Nanobody substitutions against a DUF2199 domain-containing protein

The target is a DUF2199 domain-containing protein from Bacteroidota.

Target sequence: MKYLCSICGKEHEEWPAIAWTSPTSYNELTDVEKNTCGELSEDYCIIRYPDQTDYFIRAVLIQDVTDNCQNLDYGVWVSLSEKSFEDYRQRHNTHEDREATYFGYLNTIPPEYDFINGIKTNVVVSNGINRPEVIPHQSDQDQIPFIQDYFNGITTQEALNRIKQFDSK

Starting nanobody, numbered sequentially along the chain: QVQLQESGGGLVQAGGSLRLSCAASGSTFEGNKVTWYRQAPGKQREWVATMEPDGSLEYASSVEGRFTLSRDNAKNTVYLQMNSLKPEDTAVYYCNLIVSILEYWGQGTQVTVSS

All structures and effects described here come from computation, and none has been measured in an experiment.

With the starting nanobody as the parent sequence, what does L102M in CDR3 do?

Result: The mutant is computed to be strongly unfavorable. Binder Leu102 rests against target Pro16, Ile163 and Phe166, but with methionine no reliable complex is predicted. Both side chains are hydrophobic, so this patch probably depends on leucine's branched shape as well.

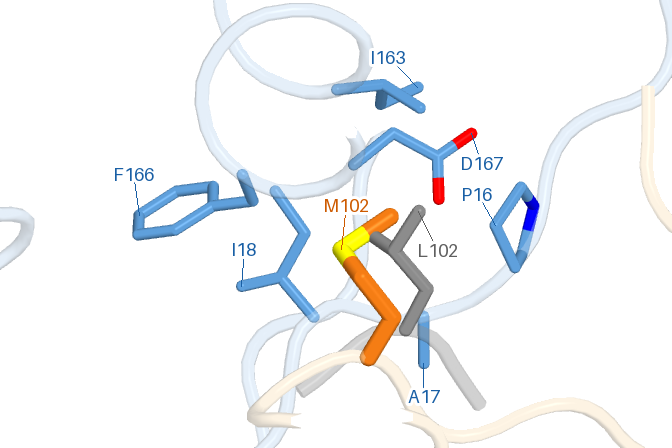
L102M near target Pro16, Ile163 and Phe166, with the old side chain gray, the new one orange and target residues blue. The close-ups each come from a single predicted structure, whose polar contacts are dashed; some don't hold up in repeat predictions, and the text doesn't count them.

How does V99T, also in CDR3, compare with the parent sequence?

Result: This substitution is computed to be unfavorable. Binder Val99 only grazes target Ser168, and threonine makes no consistent contact. So small a change at the interface explains little, although exchanging a methyl group for a hydroxyl might disturb the loop's own packing.

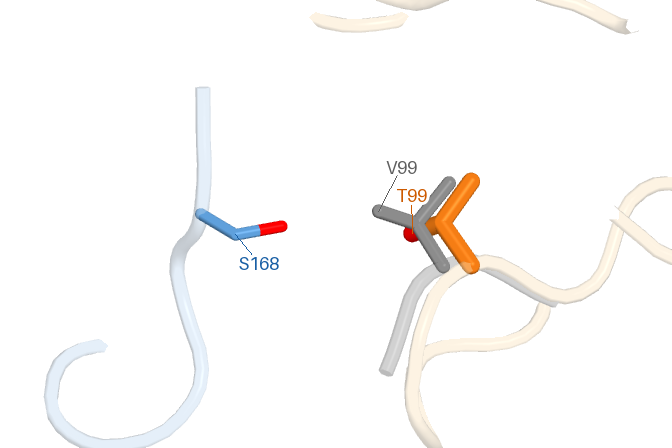
V99T beside target Ser168.

What happens when CDR3 receives V99L+E103H?

Result: The pair is computed to be unfavorable, and its placement on the target is uncertain. In the parent sequence, binder Glu103 forms a backbone hydrogen bond with target Ala17, lies against Ala19 and makes a salt bridge with Arg58. Histidine lacks that negative charge, but the bulkier leucine at 99 could also be responsible.

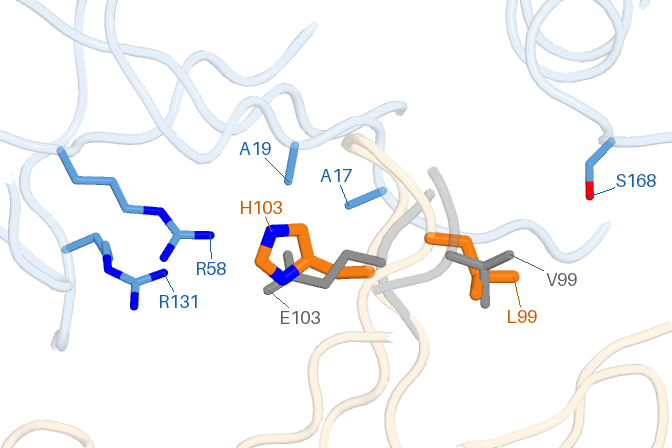
V99L+E103H laid onto the parent pose, with target Ala17, Ala19, Arg58 and Ser168.

What is the effect of placing an aromatic ring in CDR3 with I101Y?

Result: The effect is computed to be strongly favorable, and the mutant becomes the parent sequence. Binder Ile101 touches target Ile18, Trp20 and Phe166 while its backbone hydrogen-bonds to that of Ala19. Tyrosine keeps all of these except the Ile18 contact. Since it gains no partner, the contacts leave the size of the gain unexplained. Losing isoleucine's branch near the backbone may matter as much as adding a ring.

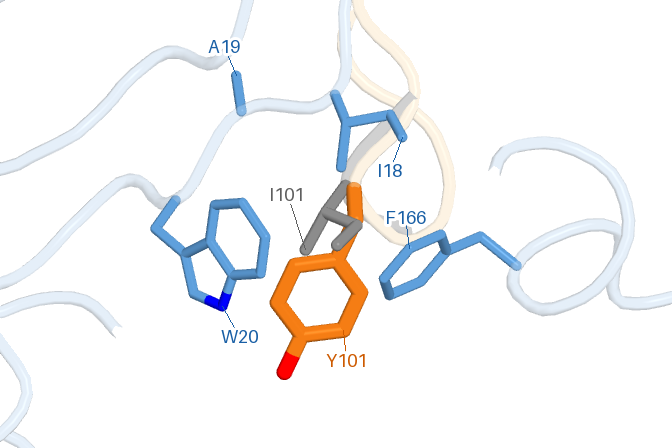
I101Y among target Ile18, Ala19, Trp20 and Phe166.

Next to the new tyrosine, how does L102A fare?

Result: It is computed to be highly unfavorable. The model no longer settles on a binding position. Alanine's single methyl group is presumably too short to cover target Pro16, Ile163 and Phe166 as leucine does.

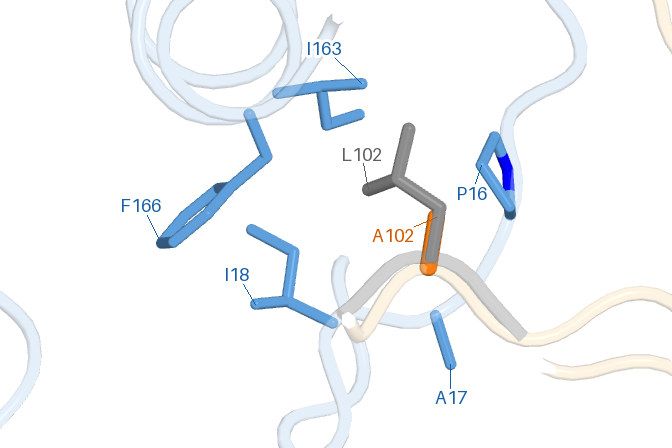
L102A laid onto the parent pose, near target Pro16, Ile163 and Phe166.

What follows from reversing a charge in CDR1 with K33E?

Result: The reversal is computed to be strongly unfavorable. Binder Lys33 forms a salt bridge with target Glu42, despite lying near the positive Arg58. Glutamate instead sets one negative charge beside another, a likely source of repulsion. The nanobody shifts, and its Glu103 loses the salt bridge that, in this parent sequence, it makes with target Arg131.

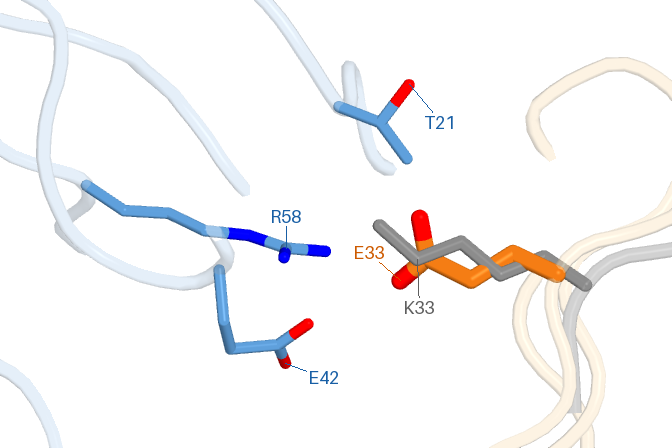
K33E with target Thr21, Glu42 and Arg58.

How does K33E+P53S, which adds a CDR2 substitution to that reversal, perform?

Result: This mutant is computed to be unfavorable, though less so than K33E alone. Binder Glu33 now touches target Thr21 and pairs with Arg58, but it remains close to Glu42, and the bridge from binder Glu103 to target Arg131 is again lost. Neither proline nor serine at 53 has a lasting target contact, so any relief from P53S is probably indirect.

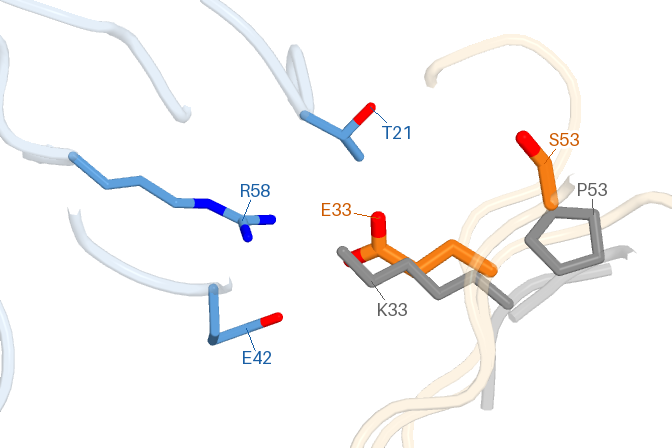
K33E+P53S with target Thr21, Glu42 and Arg58.

What does the polar substitution L102N do in CDR3?

Result: L102N is computed to be very unfavorable, leaving no dependable model of the complex. Asparagine is close to leucine in outline, but its amide needs hydrogen-bond partners, which the nonpolar side chains of target Pro16, Ile163 and Phe166 cannot supply.

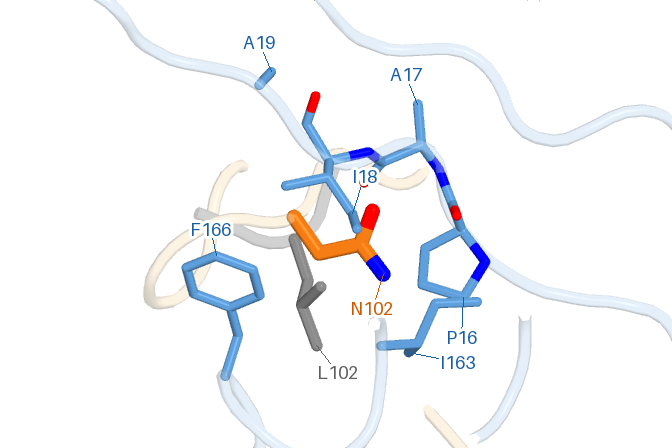
L102N laid onto the parent pose, near target Pro16, Ile163 and Phe166.

And how does a larger hydrophobic residue, L102F, behave at the same position?

Result: Phenylalanine is computed to be unfavorable, though milder than the other replacements so far. It keeps leucine's three target partners and also reaches Ile18 and Asp167, while binder Ile98 gains a contact with target Thr21. Touching more residues does not guarantee a better fit, and the ring may crowd a site suited to leucine.

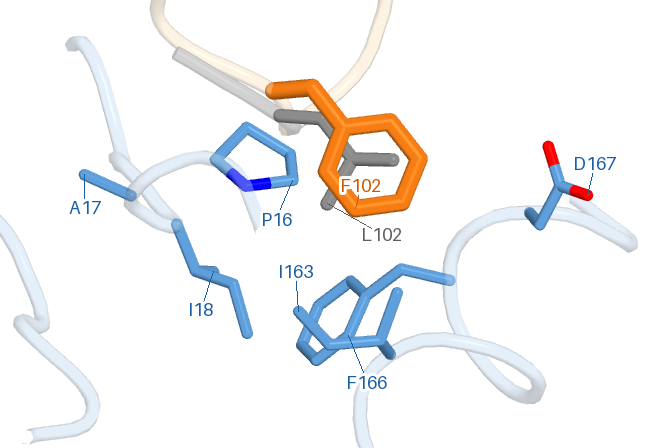
L102F with target Pro16, Ile18, Ile163, Phe166 and Asp167.

What is the outcome of K33H+E103I, spanning CDR1 and CDR3?

Result: Together they are computed to be strongly unfavorable, and no trustworthy docking emerges. The parent sequence has salt bridges from binder Lys33 to target Glu42 and from binder Glu103 to target Arg131. Mostly neutral histidine and nonpolar isoleucine are poor substitutes in such pairs, but their separate costs are unknown.

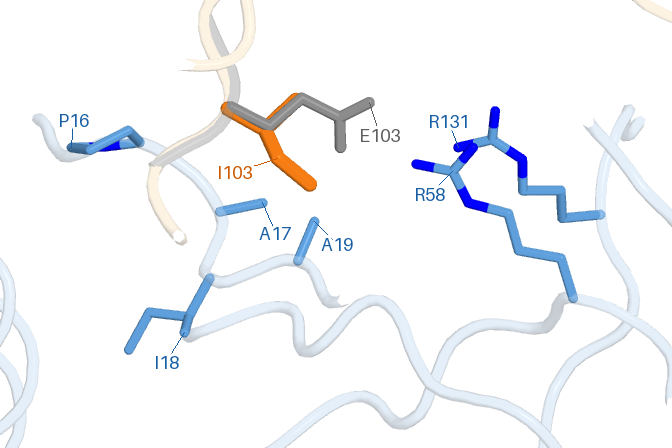
The E103I substitution laid onto the parent pose, with target Ala17, Ala19, Arg58 and Arg131.

What does introducing proline into CDR2 with T50P do?

Result: The substitution is computed to be favorable and is carried into the parent sequence. Binder Thr50 only brushes target Glu42, whereas proline sits against it, suggesting a snugger fit for the compact ring. Elsewhere, binder Arg45 gains a hydrogen bond involving the backbone with target Asn130, and binder Lys33 is no longer near target Arg58. Binder Glu103 loses its bridge to target Arg131, so that bridge appears dispensable.

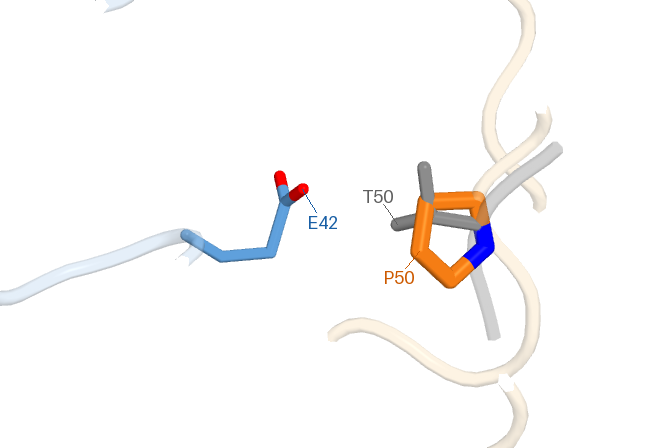
T50P beside target Glu42.

At the end of CDR3, how does Y104R compare?

Result: Arginine is computed to be highly unfavorable. Binder Tyr104 lies against target Pro16, and the mutant has no well-defined bound arrangement. Aromatic faces stack well on proline rings, an interaction that a flexible, charged chain probably cannot reproduce here.

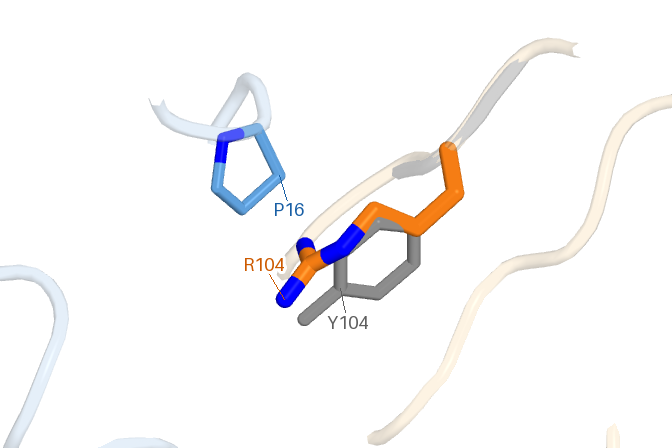
Y104R laid onto the parent pose, beside target Pro16.

What about an uncharged replacement, Y104M?

Result: This too is computed to be strongly unfavorable, again without a reliable complex. Arginine's charge is therefore unlikely to be the whole explanation. Both mutants remove the flat ring next to target Pro16, and hydrophobicity alone does not seem to replace it.

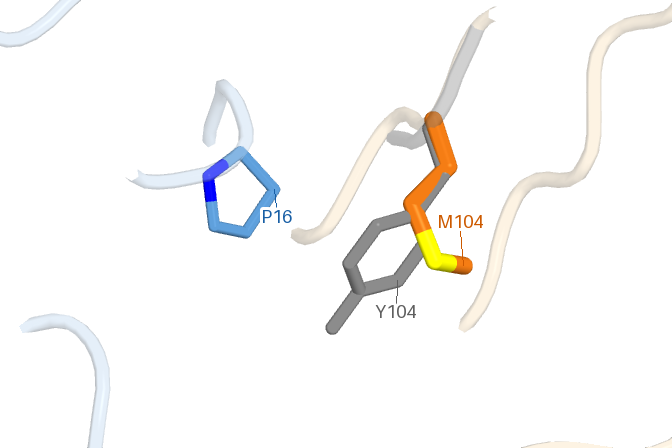
Y104M laid onto the parent pose, beside target Pro16.

How does E58S+Y101A, which shortens side chains in CDR2 and CDR3, turn out?

Result: The combination is computed to be favorable, and both substitutions enter the parent sequence. Binder Ala101 gives up tyrosine's contact with target Trp20 but keeps the Phe166 contact and the backbone hydrogen bond to Ala19. Binder position 58 has no persistent target contact before or after, and binder Arg45 loses its hydrogen bond to target Asn130. These contacts do not explain the gain, and neither substitution can be credited alone. A large side chain at 101 is evidently not required in this setting.

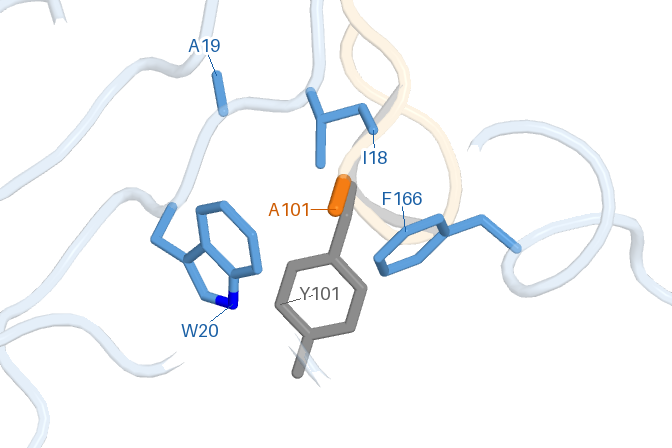
The Y101A substitution with target Ile18, Ala19, Trp20 and Phe166.

What happens with L102M+Y104G in the updated CDR3?

Result: The mutant is computed to be very unfavorable and cannot be placed on the target with confidence. Binder Leu102 and Tyr104 both normally cover target Pro16. Methionine already fared badly in the starting nanobody, and glycine removes the ring altogether, so either may contribute.

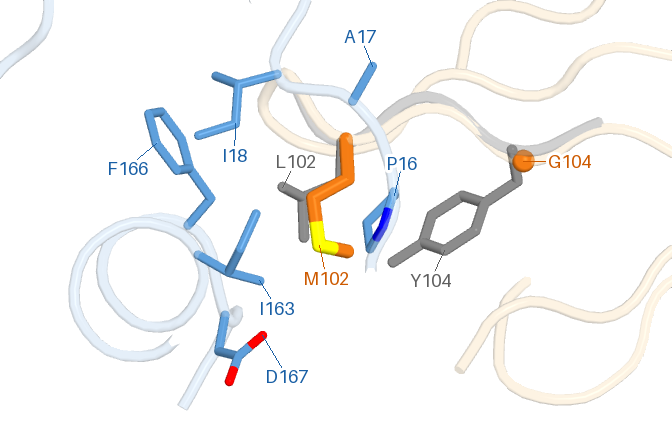
L102M+Y104G laid onto the parent pose, near target Pro16, Ile163 and Phe166.

What is the effect of T35R+P50H, in CDR1 and CDR2?

Result: The effect is computed to be strongly unfavorable. Binder Thr35 scarcely reaches target Glu42, and binder Pro50 rests on it. In the mutant, Arg35 forms a salt bridge and His50 a hydrogen bond with that glutamate, and binder Glu52 is no longer close to it. However, Arg35 also approaches the positive target Arg58. Two framework contacts disappear as well: the Tyr37 hydrogen bond to target Arg131 and the Gln44 contact with target Asn130. The added bulk may gain local bonds at the expense of the wider fit.

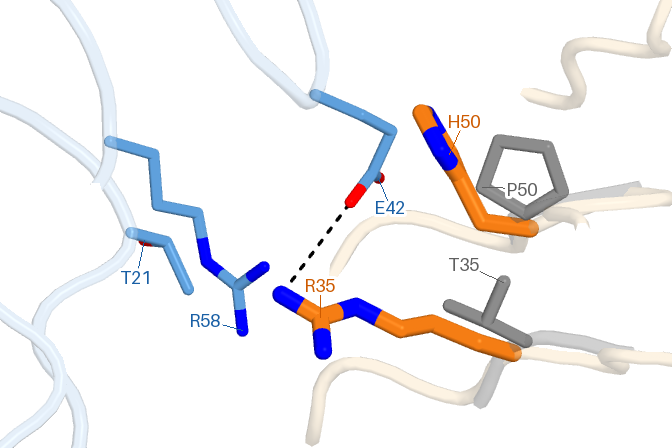
T35R+P50H with target Thr21, Glu42 and Arg58.

How does S100V in CDR3 compare with the parent sequence?

Result: It is computed to be about neutral, and serine is retained. Both binder side chains touch target Phe166, so making this contact more hydrophobic brings no evident benefit.

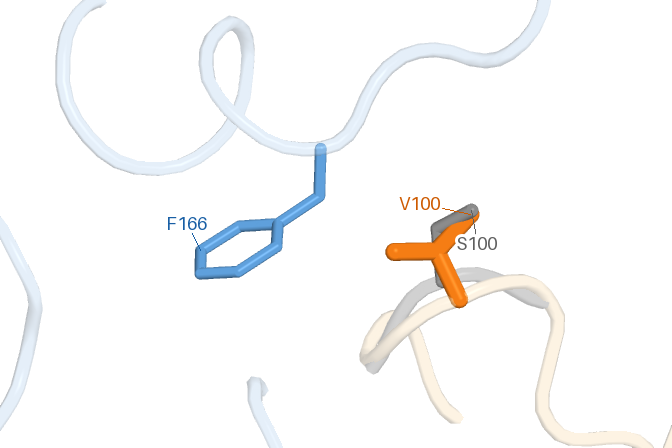
S100V beside target Phe166.

What do arginines in CDR1 and CDR3, K33R+L102R, do?

Result: The pair is computed to be strongly unfavorable, with no convincing bound pose. Binder Lys33 touches target Thr21 and bridges to Glu42, and arginine at least preserves its charge. L102R puts a charge against the nonpolar target Pro16, Ile163 and Phe166. That makes it the likelier cause, although neither substitution is tested alone.

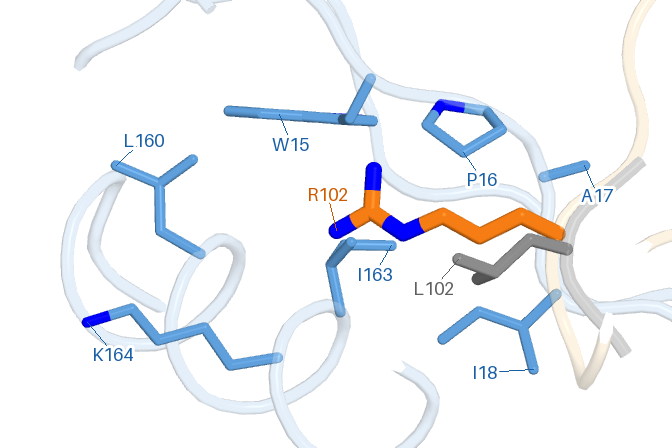
The L102R substitution laid onto the parent pose, near target Pro16, Ile18 and Ile163.

The best design overall differs from the start by T50P+E58S+I101A. It is computed to be strongly favorable relative to the starting nanobody, and its interface is predicted with confidence.

Final sequence: QVQLQESGGGLVQAGGSLRLSCAASGSTFEGNKVTWYRQAPGKQREWVAPMEPDGSLSYASSVEGRFTLSRDNAKNTVYLQMNSLKPEDTAVYYCNLIVSALEYWGQGTQVTVSS

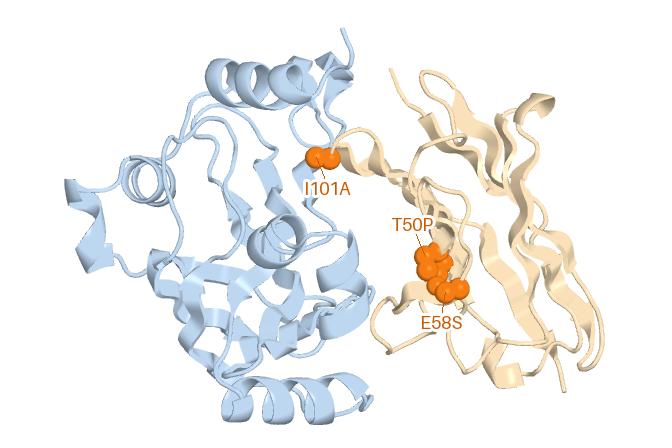
The final complex, with the target pale blue, the binder pale orange and side chains that differ from the start as orange spheres.

What does this target want from a binder? The predictions favor a CDR3 whose backbone at 101 and 103 hydrogen-bonds to target Ala19 and Ala17. They favor leucine at 102 against target Pro16, Ile163 and Phe166, and tyrosine's ring at 104 against Pro16. Valine at 99 and glutamate at 103 are best retained, although the latter is changed only in pairs and ends without a salt bridge. There is more freedom at 100, which accepts serine or valine, and at 101, which accepts tyrosine or, alongside E58S, alanine.

Around target Glu42, the predictions favor a positive lysine at binder position 33 and a compact proline at 50. The binder framework completes the modelled interface: Trp47 touches target Glu42, Tyr37 hydrogen-bonds to target Arg131, and Gln44 hydrogen-bonds to target Arg98 while lying along Gly128 to Asn130. They disfavor a negative charge at 33, bulky residues at 35 and 50 together, loss of the ring at 104 and every tested replacement of Leu102, even one that adds contacts.